A leucine in a β-strand sits at the heart of this site, offering its backbone as a hydrogen-bonding partner to both chains of the starting antibody. The target is a recombinase family protein from Bacillaceae, possibly a single domain of it, and the binder is an Fv with a heavy chain (HC) and a light chain (LC). All structures and outcomes here come from a structure prediction model and its scoring of the interface, and none is confirmed by experiment.

Target sequence: MENQEIRAAIYCRTTANNYINLYDQQQKLKKYTNKMGITQIEIFQDMVNSQSFKNRPALNQLLQLTYEKQFDVVIIDSLSRISRYVKECEKICNELYKNNVTLIVHDLICGGSLYE

Starting design: VH: QVQLPESGPRLVKPSETLSLTCSVSGESISIETNAWTWIRQHPGKGLEWIGNIYASGRTFYSPSLKTRLTISIDTSKNQFYLRLNSATAADTAVYYCARLDLDFDKSTKRYHRDAVWGQGTTVTVSS VL: DIVMTQSPLSLPVTPGEPASISCRSSQSLSSVNGQYGVDWYLQKPGQSPQLLIYLGSNRFSGVPDRFSGSGSGTYFTLKISRVEAEDVGVYYCMQSLSSPWTFGQGTKVEIK

Co-folded model of the target and the binder:
Amino acid sequence: MENQEIRAAIYCRTTANNYINLYDQQQKLKKYTNKMGITQIEIFQDMVNSQSFKNRPALNQLLQLTYEKQFDVVIIDSLSRISRYVKECEKICNELYKNNVTLIVHDLICGGSLYE
Amino acid sequence: QVQLPESGPRLVKPSETLSLTCSVSGESISIETNAWTWIRQHPGKGLEWIGNIYASGRTFYSPSLKTRLTISIDTSKNQFYLRLNSATAADTAVYYCARLDLDFDKSTKRYHRDAVWGQGTTVTVSS
Amino acid sequence: DIVMTQSPLSLPVTPGEPASISCRSSQSLSSVNGQYGVDWYLQKPGQSPQLLIYLGSNRFSGVPDRFSGSGSGTYFTLKISRVEAEDVGVYYCMQSLSSPWTFGQGTKVEIK
Repeated sequence: MENQEIRAAIYCRTTANNYINLYDQQQKLKKYTNKMGITQIEIFQDMVNSQSFKNRPALNQLLQLTYEKQFDVVIIDSLSRISRYVKECEKICNELYKNNVTLIVHDLICGGSLYE
Repeated sequence: QVQLPESGPRLVKPSETLSLTCSVSGESISIETNAWTWIRQHPGKGLEWIGNIYASGRTFYSPSLKTRLTISIDTSKNQFYLRLNSATAADTAVYYCARLDLDFDKSTKRYHRDAVWGQGTTVTVSS
Repeated sequence: DIVMTQSPLSLPVTPGEPASISCRSSQSLSSVNGQYGVDWYLQKPGQSPQLLIYLGSNRFSGVPDRFSGSGSGTYFTLKISRVEAEDVGVYYCMQSLSSPWTFGQGTKVEIK
């Protein structure tokens, strides 16, 4: 029977050399996606300071793949993982929305805040 | 059928602690996405958010009440609590507990909010 | 703190006619997936508040389709296409995607 399989991308970002934080993000978001029954998952991660869009190669790759309709859902901890600049976050959220890519912000559902 | 009866003393003397209990029935208080919330309404006035707590123990407090306020949760009793120290007459209000859920619904691919409110309890702070 | 300002504060209505209530935020509200963090509640006389519209425009389960929400940025509207007598009470908007959560002052809807 036709089960619509949701294709999910998990995006994680931390400062350089903070491997524990990156691992914790991955495990938390994987646990959440497993709880939702999502089995098609690809993980994108950056270890950089969040200064501009250009310093995050995994995010750039993810956004290109969403434009190419490769994912139905993007899952992140908070919008601050995308950018510390609210205007840039809004642009990226609008692009995802226009491409019918759903953004799940995990901290929103457990912490009551869209930004950290 | 989630129900959230509020309980506690209805008369509190000035300088004493206002203490209320919200008893949750019909679901577990351990559900991660629920913001277990206190809201009050002063006589003839609008609604004021006091604060909330999540099953994780994470709390958020109104800045105007923060220094006097503690919200806590007891998962074994399926209850959460409000303590407001150093009560004054300005704390006289109807106090509501509420469960405010925010979760992602996979079938619609949208965020969904649910809300259940208690019936409210009037607390008067007076000598 | 985000201040939510409702207008009007008092709204006398005739049953069968439309009604509109607005809510302005002191700063632009964030959205996710096209959903804005504004909820609408109705407090009927002698009752607890009940949810009508969540996240800008989403009708809560069991709420009649005469209620609709819309808006973006700093300006949000609740509309009742044909007011019924049971719709009287005080309507509140609330923003809840930013701490502290804040309510508008309320709009008292009453039969004229």

Numbering runs sequentially along each chain and follows no antibody scheme. Binder residues carry HC or LC, and unprefixed residues belong to the target. Each mutant is built on and compared with the incumbent, the best design so far.

The first mutant combines HC F60M and HC Y111W. In CDR-H2, HC F60 rests on target G111. In CDR-H3, HC Y111 hydrogen-bonds to the backbone of L103, the central leucine, and of V105, while lying against L108 and I109. Predicted affinity is far lower, and the model finds no reliable binding mode. Tryptophan is larger than tyrosine and lacks its hydroxyl, so it may fit the strand poorly, although the methionine could also contribute.

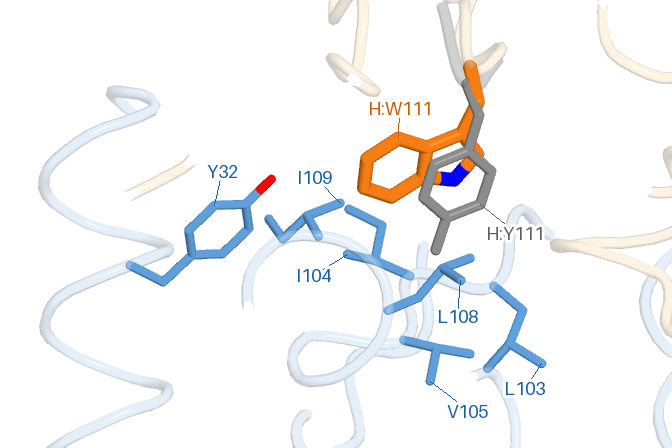
HC Y111W overlaid on the incumbent's pose near L103, V105 and I109, with the old side chain gray, the new one orange and target residues blue. The close-ups each come from a single predicted structure, whose polar contacts are dashed; only those that persist from model to model count as bonds in the text.

HC E32I, HC L102K and LC V32I come next. The CDR-H1 glutamate forms a salt bridge with K35, the CDR-H3 leucine touches L108, and the CDR-L1 valine meets L103 and L114. The modelled interaction gets much weaker, leaving no trustworthy pose. Losing a charge pair and placing lysine beside a hydrophobic residue are both plausible causes.

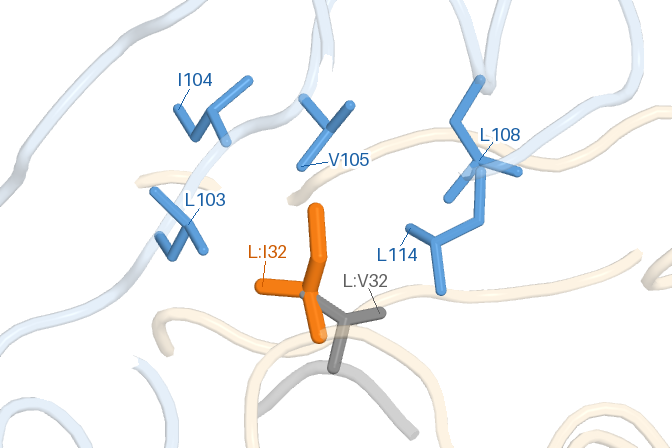
LC V32I overlaid on the incumbent's pose, beside L103, L108 and L114.

Another mutant pairs HC Y111W with LC N33R. The CDR-L1 asparagine contacts T102 and L103 and, like the tyrosine, bonds to the L103 backbone. The pair is expected to hurt badly. The antibody cannot be placed with confidence, perhaps because both hydrogen-bonding partners of L103 give way to bulkier residues.

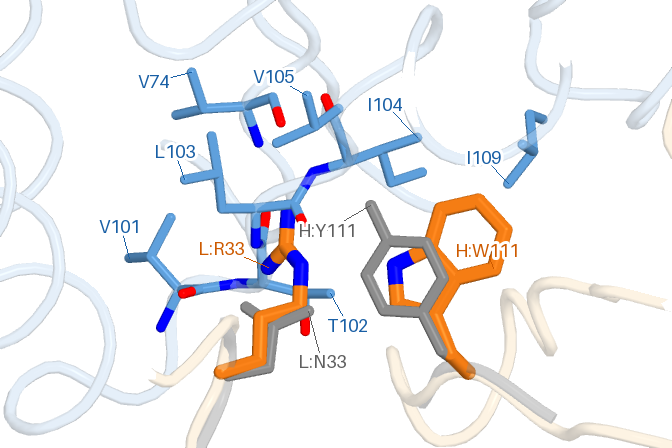
HC Y111W and LC N33R superimposed on the incumbent's pose along target residues V101 to V105.

HC F104Y and LC N33F alter the same asparagine and a CDR-H3 phenylalanine that lies over T102 and I104. This mutant is far inferior by the score and has no dependable pose. A phenyl ring at LC 33 cannot reproduce the amide's hydrogen bond, which may matter, but its effect cannot be separated from that of the new tyrosine.

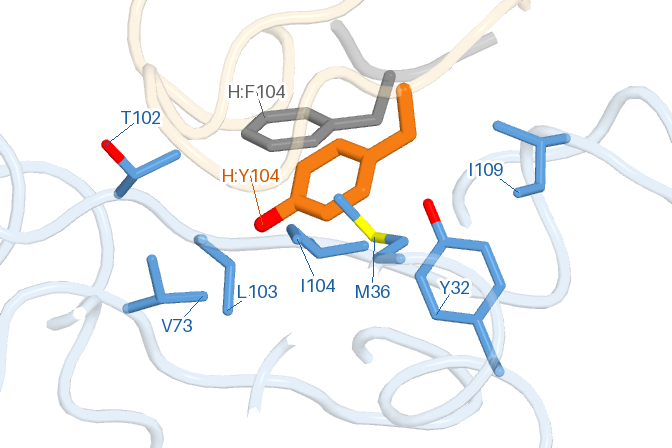
HC F104Y overlaid on the incumbent's pose, with M36, V73, T102 and I104.

HC R58M replaces a CDR-H2 arginine that leans on G111, and LC G34W replaces a glycine that only grazes Y97. Together they are expected to reduce affinity sharply. No convincing complex emerges, and the modest original contacts do not explain why. One possibility is that CDR-L1 needs glycine's small size or flexibility.

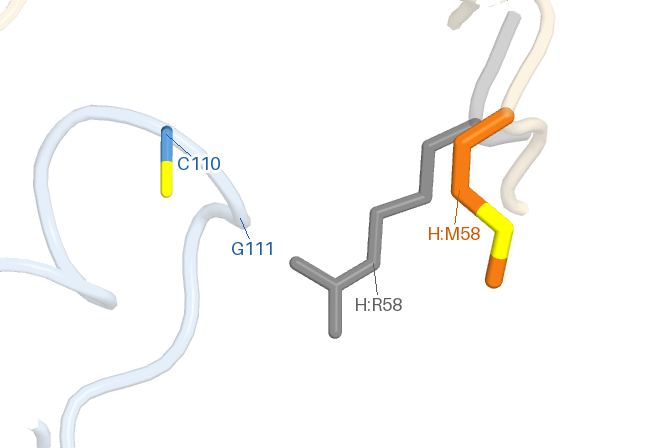
HC R58M set on the incumbent's pose next to C110 and G111.

HC Y54F and HC F104W each exchange one aromatic residue for another. HC Y54 covers C110, G111 and G112 and bonds to the G112 backbone, while HC F104 covers T102 and I104. Predicted affinity is essentially unchanged, so the starting design stays. HC F54 keeps the packing without the hydrogen bond, and HC W104 extends its reach to M36 and V73. Elsewhere, HC D103 gains a bond to Y32 and HC K109 leaves T102. These gains and losses may cancel.

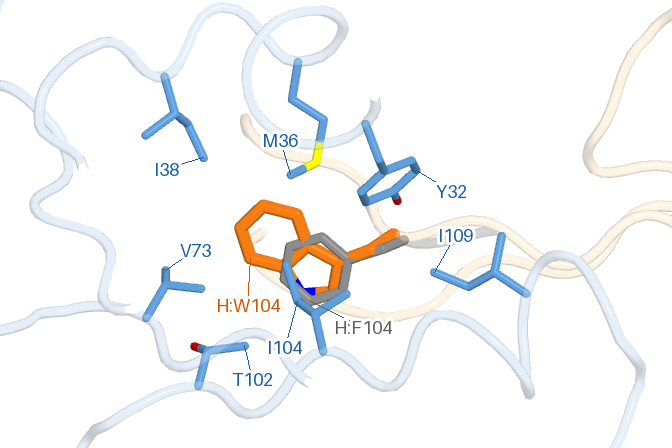
HC F104W among M36, V73, T102 and I104.

In the next mutant, HC F104V shrinks the side chain over T102 and I104, and LC N33Q lengthens the amide that bonds to L103. The modelled interaction gets much stronger, and both substitutions are carried forward. The valine retains the phenylalanine's partners. The glutamine hydrogen-bonds to the backbone of C93, V101 and L103 and nestles against C93, Y97, T102 and L103. Its extra methylene probably lets it span the strand and the neighbouring helix. In addition, HC E32 gains a salt bridge to K31 and HC D103 engages Y32 and K35, while HC K109 loses its packing against T102. Neither substitution can be credited alone.

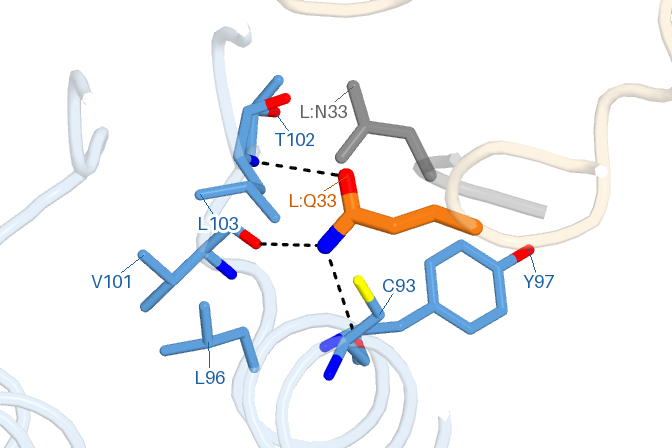
LC N33Q with C93, Y97, V101, T102 and L103.

HC K106L and LC G37L follow. The CDR-H3 lysine touches I6 and M36 and bonds to the M36 backbone, whereas the CDR-L1 glycine has no lasting target contact. Predicted affinity is higher, making this the incumbent. HC L106 gives up the hydrogen bond and sits against N3, M36 and I38. LC L37 reaches L108, which HC Y111 and LC L97 cease to touch. LC L97 now packs against L114, and HC K109 bonds to the N100 backbone. Both new leucines meet largely nonpolar surface, a likely source of the gain.

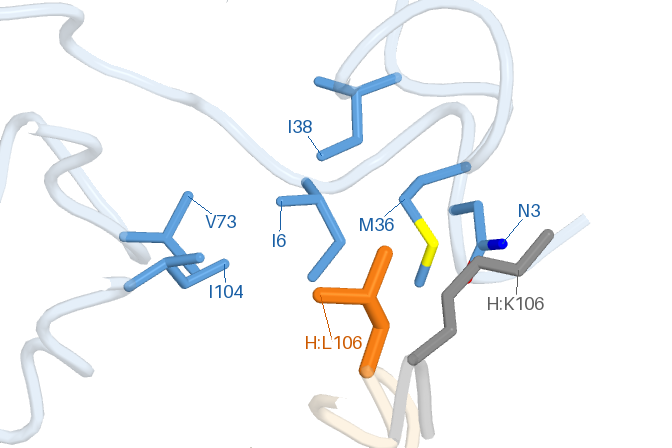
HC K106L near N3, I6, M36 and I38.

HC V104A and HC Y111V shorten the valine on I104 and the tyrosine that bonds to L103 and V105 and touches I109. The mutant is far inferior by the score, and its placement is uncertain. Valine at HC 111 has no polar group to offer the strand, and both smaller side chains may leave gaps.

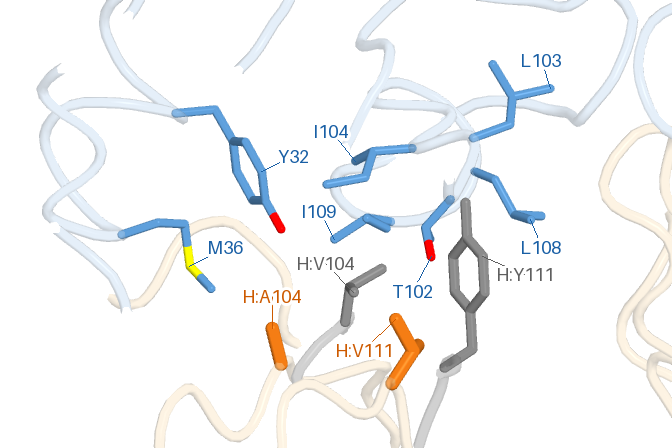
HC Y111V and HC V104A overlaid on the incumbent's pose around L103, I104 and I109.

HC L102F and HC D103R change neighbours in CDR-H3. The leucine contacts L108, and the aspartate makes a hydrogen bond to Y32 and a salt bridge to K35. The combination is expected to reduce affinity greatly. Although the phenylalanine touches both L108 and I109, the arginine finds no stable partner. HC E32 switches from K31 to K35, and HC K109 loses a backbone hydrogen bond with T102. Reversing the charge beside the target's lysines is the likeliest explanation.

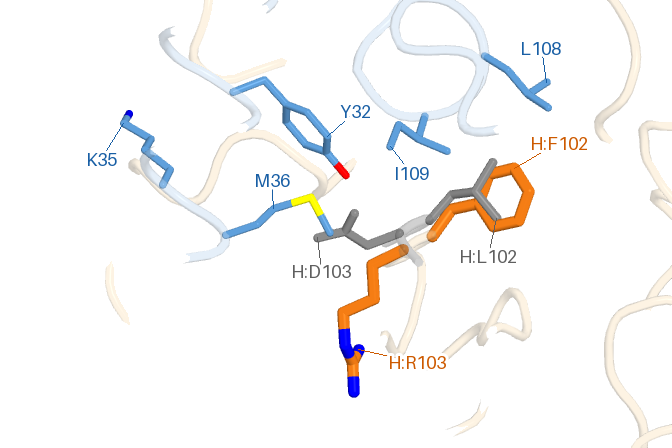
HC L102F and HC D103R with Y32, K35, L108 and I109.

HC R58L, HC F60N and LC Q33F are made together. In the incumbent, the arginine bonds to the G111 backbone, the phenylalanine rests on that glycine, and the glutamine bonds to C93, V101 and L103. The modelled interaction gets far weaker, and the antibody shifts on the target. HC L58 still meets G111, but HC N60 hardly reaches it, and LC F33 only brushes Y97 and L103. Losing hydrogen bonds on both chains probably loosens the fit.

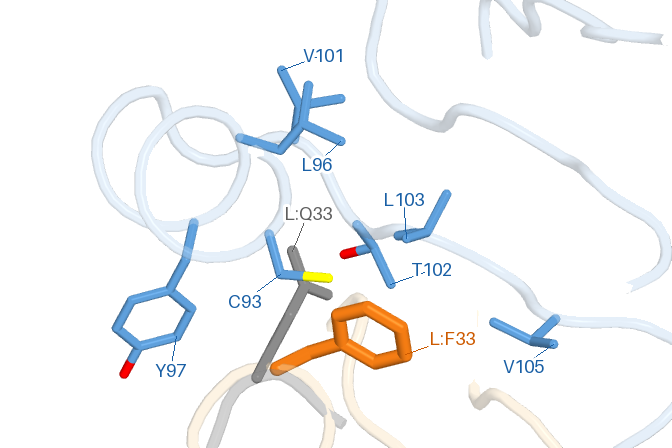
LC Q33F beside C93, Y97, V101 and L103.

HC G57E, HC R58K and HC F60H all fall in CDR-H2. The glycine has no persistent target contact, while the arginine and phenylalanine both engage G111. The set is expected to help and becomes part of the incumbent. HC K58 lies against G111 and hydrogen-bonds to S113, and HC H60 takes over bonding to the G111 backbone. HC Y54 regains its packing and hydrogen bond at G112, and HC K109 touches D72. Polar side chains seem to suit this glycine-rich loop, whose backbone is easy to reach. HC E57 has no steady partner, so the contacts do not explain any role it has.

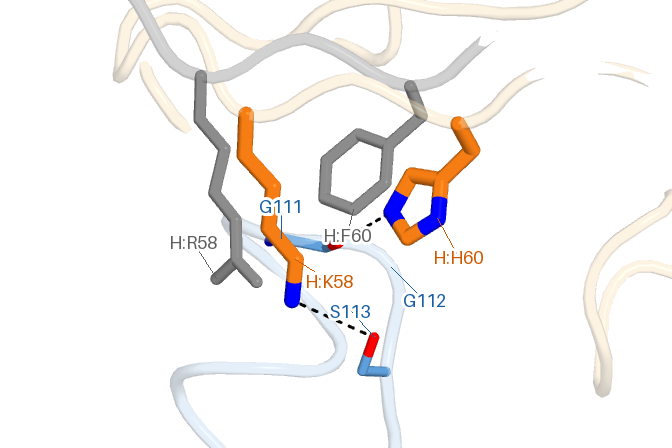
HC R58K and HC F60H alongside G111, G112 and S113.

HC E32Y and HC L102H replace the glutamate paired with K31 and the leucine that now touches L108 and I109. Predicted affinity is much lower, with no credible pose to inspect. Tyrosine cannot keep the salt bridge, and histidine may be too polar for that hydrophobic patch.

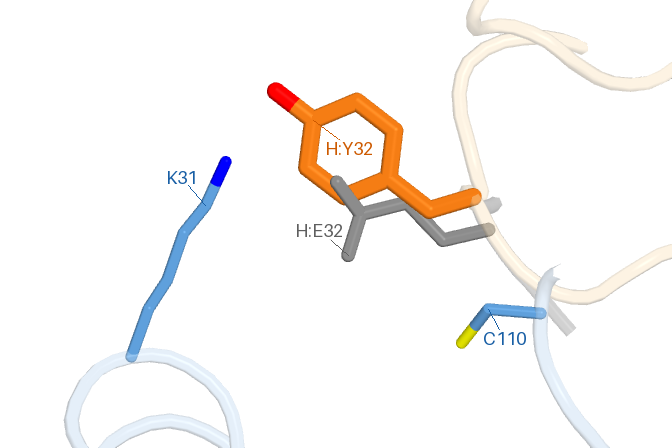
HC E32Y superimposed on the incumbent's pose, with K31 and C110.

HC Y111F removes the hydroxyl from the tyrosine that bonds to L103 and V105, and LC L37Y enlarges the side chain on L108. The two are expected to hurt severely. LC Y37 still contacts L108, but HC F111 loses the strand hydrogen bonds and trades its packing on L103 and I109 for T102. HC D103 loses its bond to Y32, and HC K109 its bonds to D72 and T102, although HC E32 gains a salt bridge to K35. The hydroxyl may hold CDR-H3 in register, but the LC substitution could share the blame.

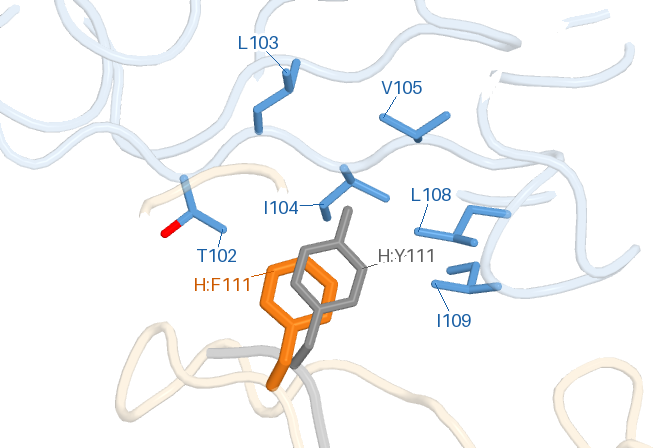
HC Y111F near T102, L103, V105 and I109.

LC V32W and LC Q33I change the valine on L114 and the glutamine that links C93 to the strand. The mutant is inferior by the score. The tryptophan spreads over L79, V86, C89, E90, C93 and L114, while the isoleucine loses the glutamine's partners and touches L108. HC T33 also leaves I109, and the hydrogen bonds from HC K58 to S113 and from HC K109 to D72 disappear. The added packing apparently does not repay these losses.

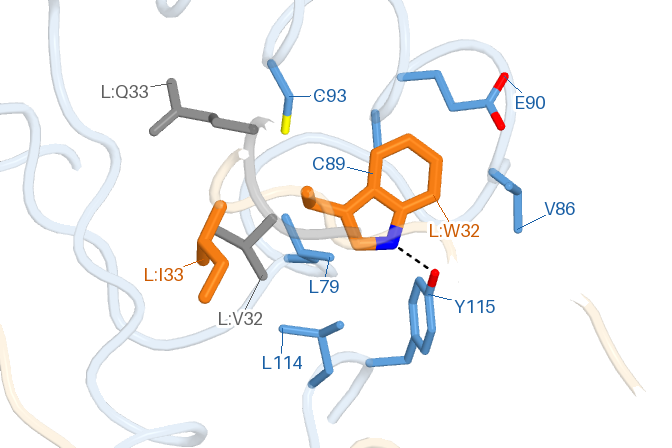
LC V32W and LC Q33I with L79, V86, C89, E90, C93 and L114.

HC D103I, HC Y111W and LC Q33L put more hydrophobic residues in place of the aspartate bonded to Y32 and the tyrosine and glutamine bonded to the strand. The modelled interaction gets much weaker, and no clear binding mode survives. Removing these hydrogen-bonding groups together probably leaves too little to orient the antibody.

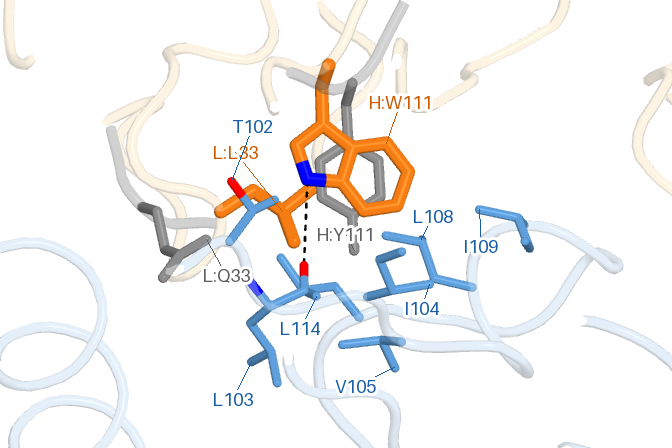
LC Q33L and HC Y111W near T102, L103, V105 and L108.

HC D103E, HC Y111R and LC Q33R put charged residues at the same positions, which face Y32 and the backbone around L103. Predicted affinity is far lower, and the pose is again unresolved. Arginine can donate hydrogen bonds, but its length and charge probably make it a poor stand-in for a hydroxyl or an amide here. The glutamate's part is unknown.

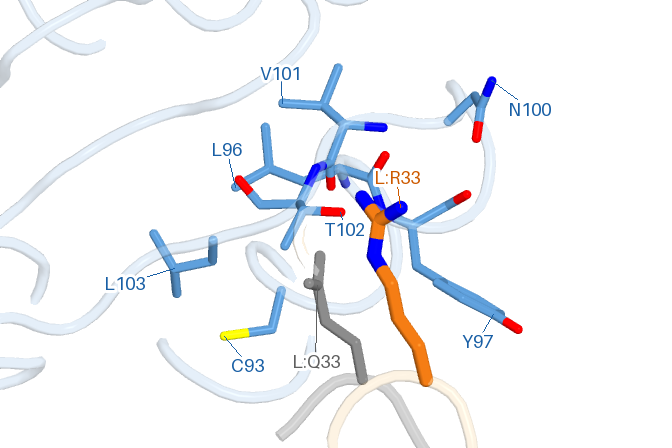
LC Q33R overlaid on the incumbent's pose, with C93, Y97, V101 and L103.

The best design overall carries HC G57E, HC R58K, HC F60H, HC F104V, HC K106L, LC N33Q and LC G37L. Its predicted affinity is far higher than that of the starting design, and its interface is modelled with confidence.

Final design: VH: QVQLPESGPRLVKPSETLSLTCSVSGESISIETNAWTWIRQHPGKGLEWIGNIYASEKTHYSPSLKTRLTISIDTSKNQFYLRLNSATAADTAVYYCARLDLDVDLSTKRYHRDAVWGQGTTVTVSS VL: DIVMTQSPLSLPVTPGEPASISCRSSQSLSSVQGQYLVDWYLQKPGQSPQLLIYLGSNRFSGVPDRFSGSGSGTYFTLKISRVEAEDVGVYYCMQSLSSPWTFGQGTKVEIK

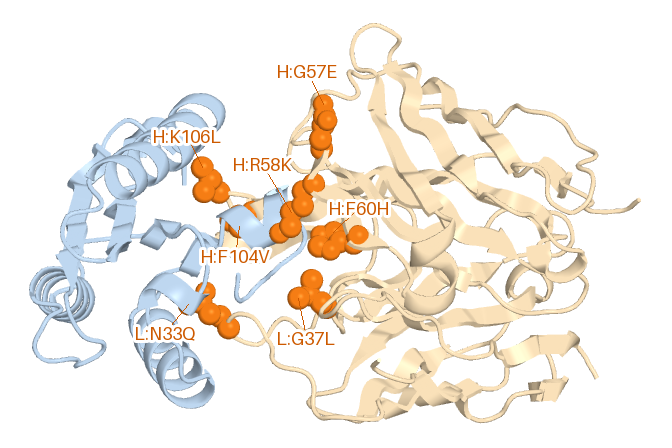
The whole final complex, with the target pale blue, the binder pale orange and side chains that differ from the start as orange spheres.

The predictions favor a binder that meets the target backbone around L103 with neutral polar side chains of suitable reach: tyrosine at HC 111 for L103 and V105, and glutamine at LC 33 for C93, V101 and L103. Around these they favor moderate aliphatic residues, with leucine at HC 102 and LC 37 on L108, leucine at HC 106 on M36 and I38, and valine at HC 104 on I104, though that position also seems to tolerate a large ring. At the edges, acidic HC E32 and HC D103 complement the helix bearing K31, Y32 and K35, and HC K109 pairs with D72. HC Y54, HC K58 and HC H60 supply hydrogen bonds to the loop from G111 to S113.

Because every mutant combines substitutions, these single-position preferences remain inferences. With that caution, the predictions argue against replacing HC Y111, putting a hydrophobic residue or arginine at LC 33, placing polar or charged groups at HC 102, or removing the acids that face the target's lysines. They favor keeping the hydrogen bonds to the strand over trading them for more hydrophobic bulk.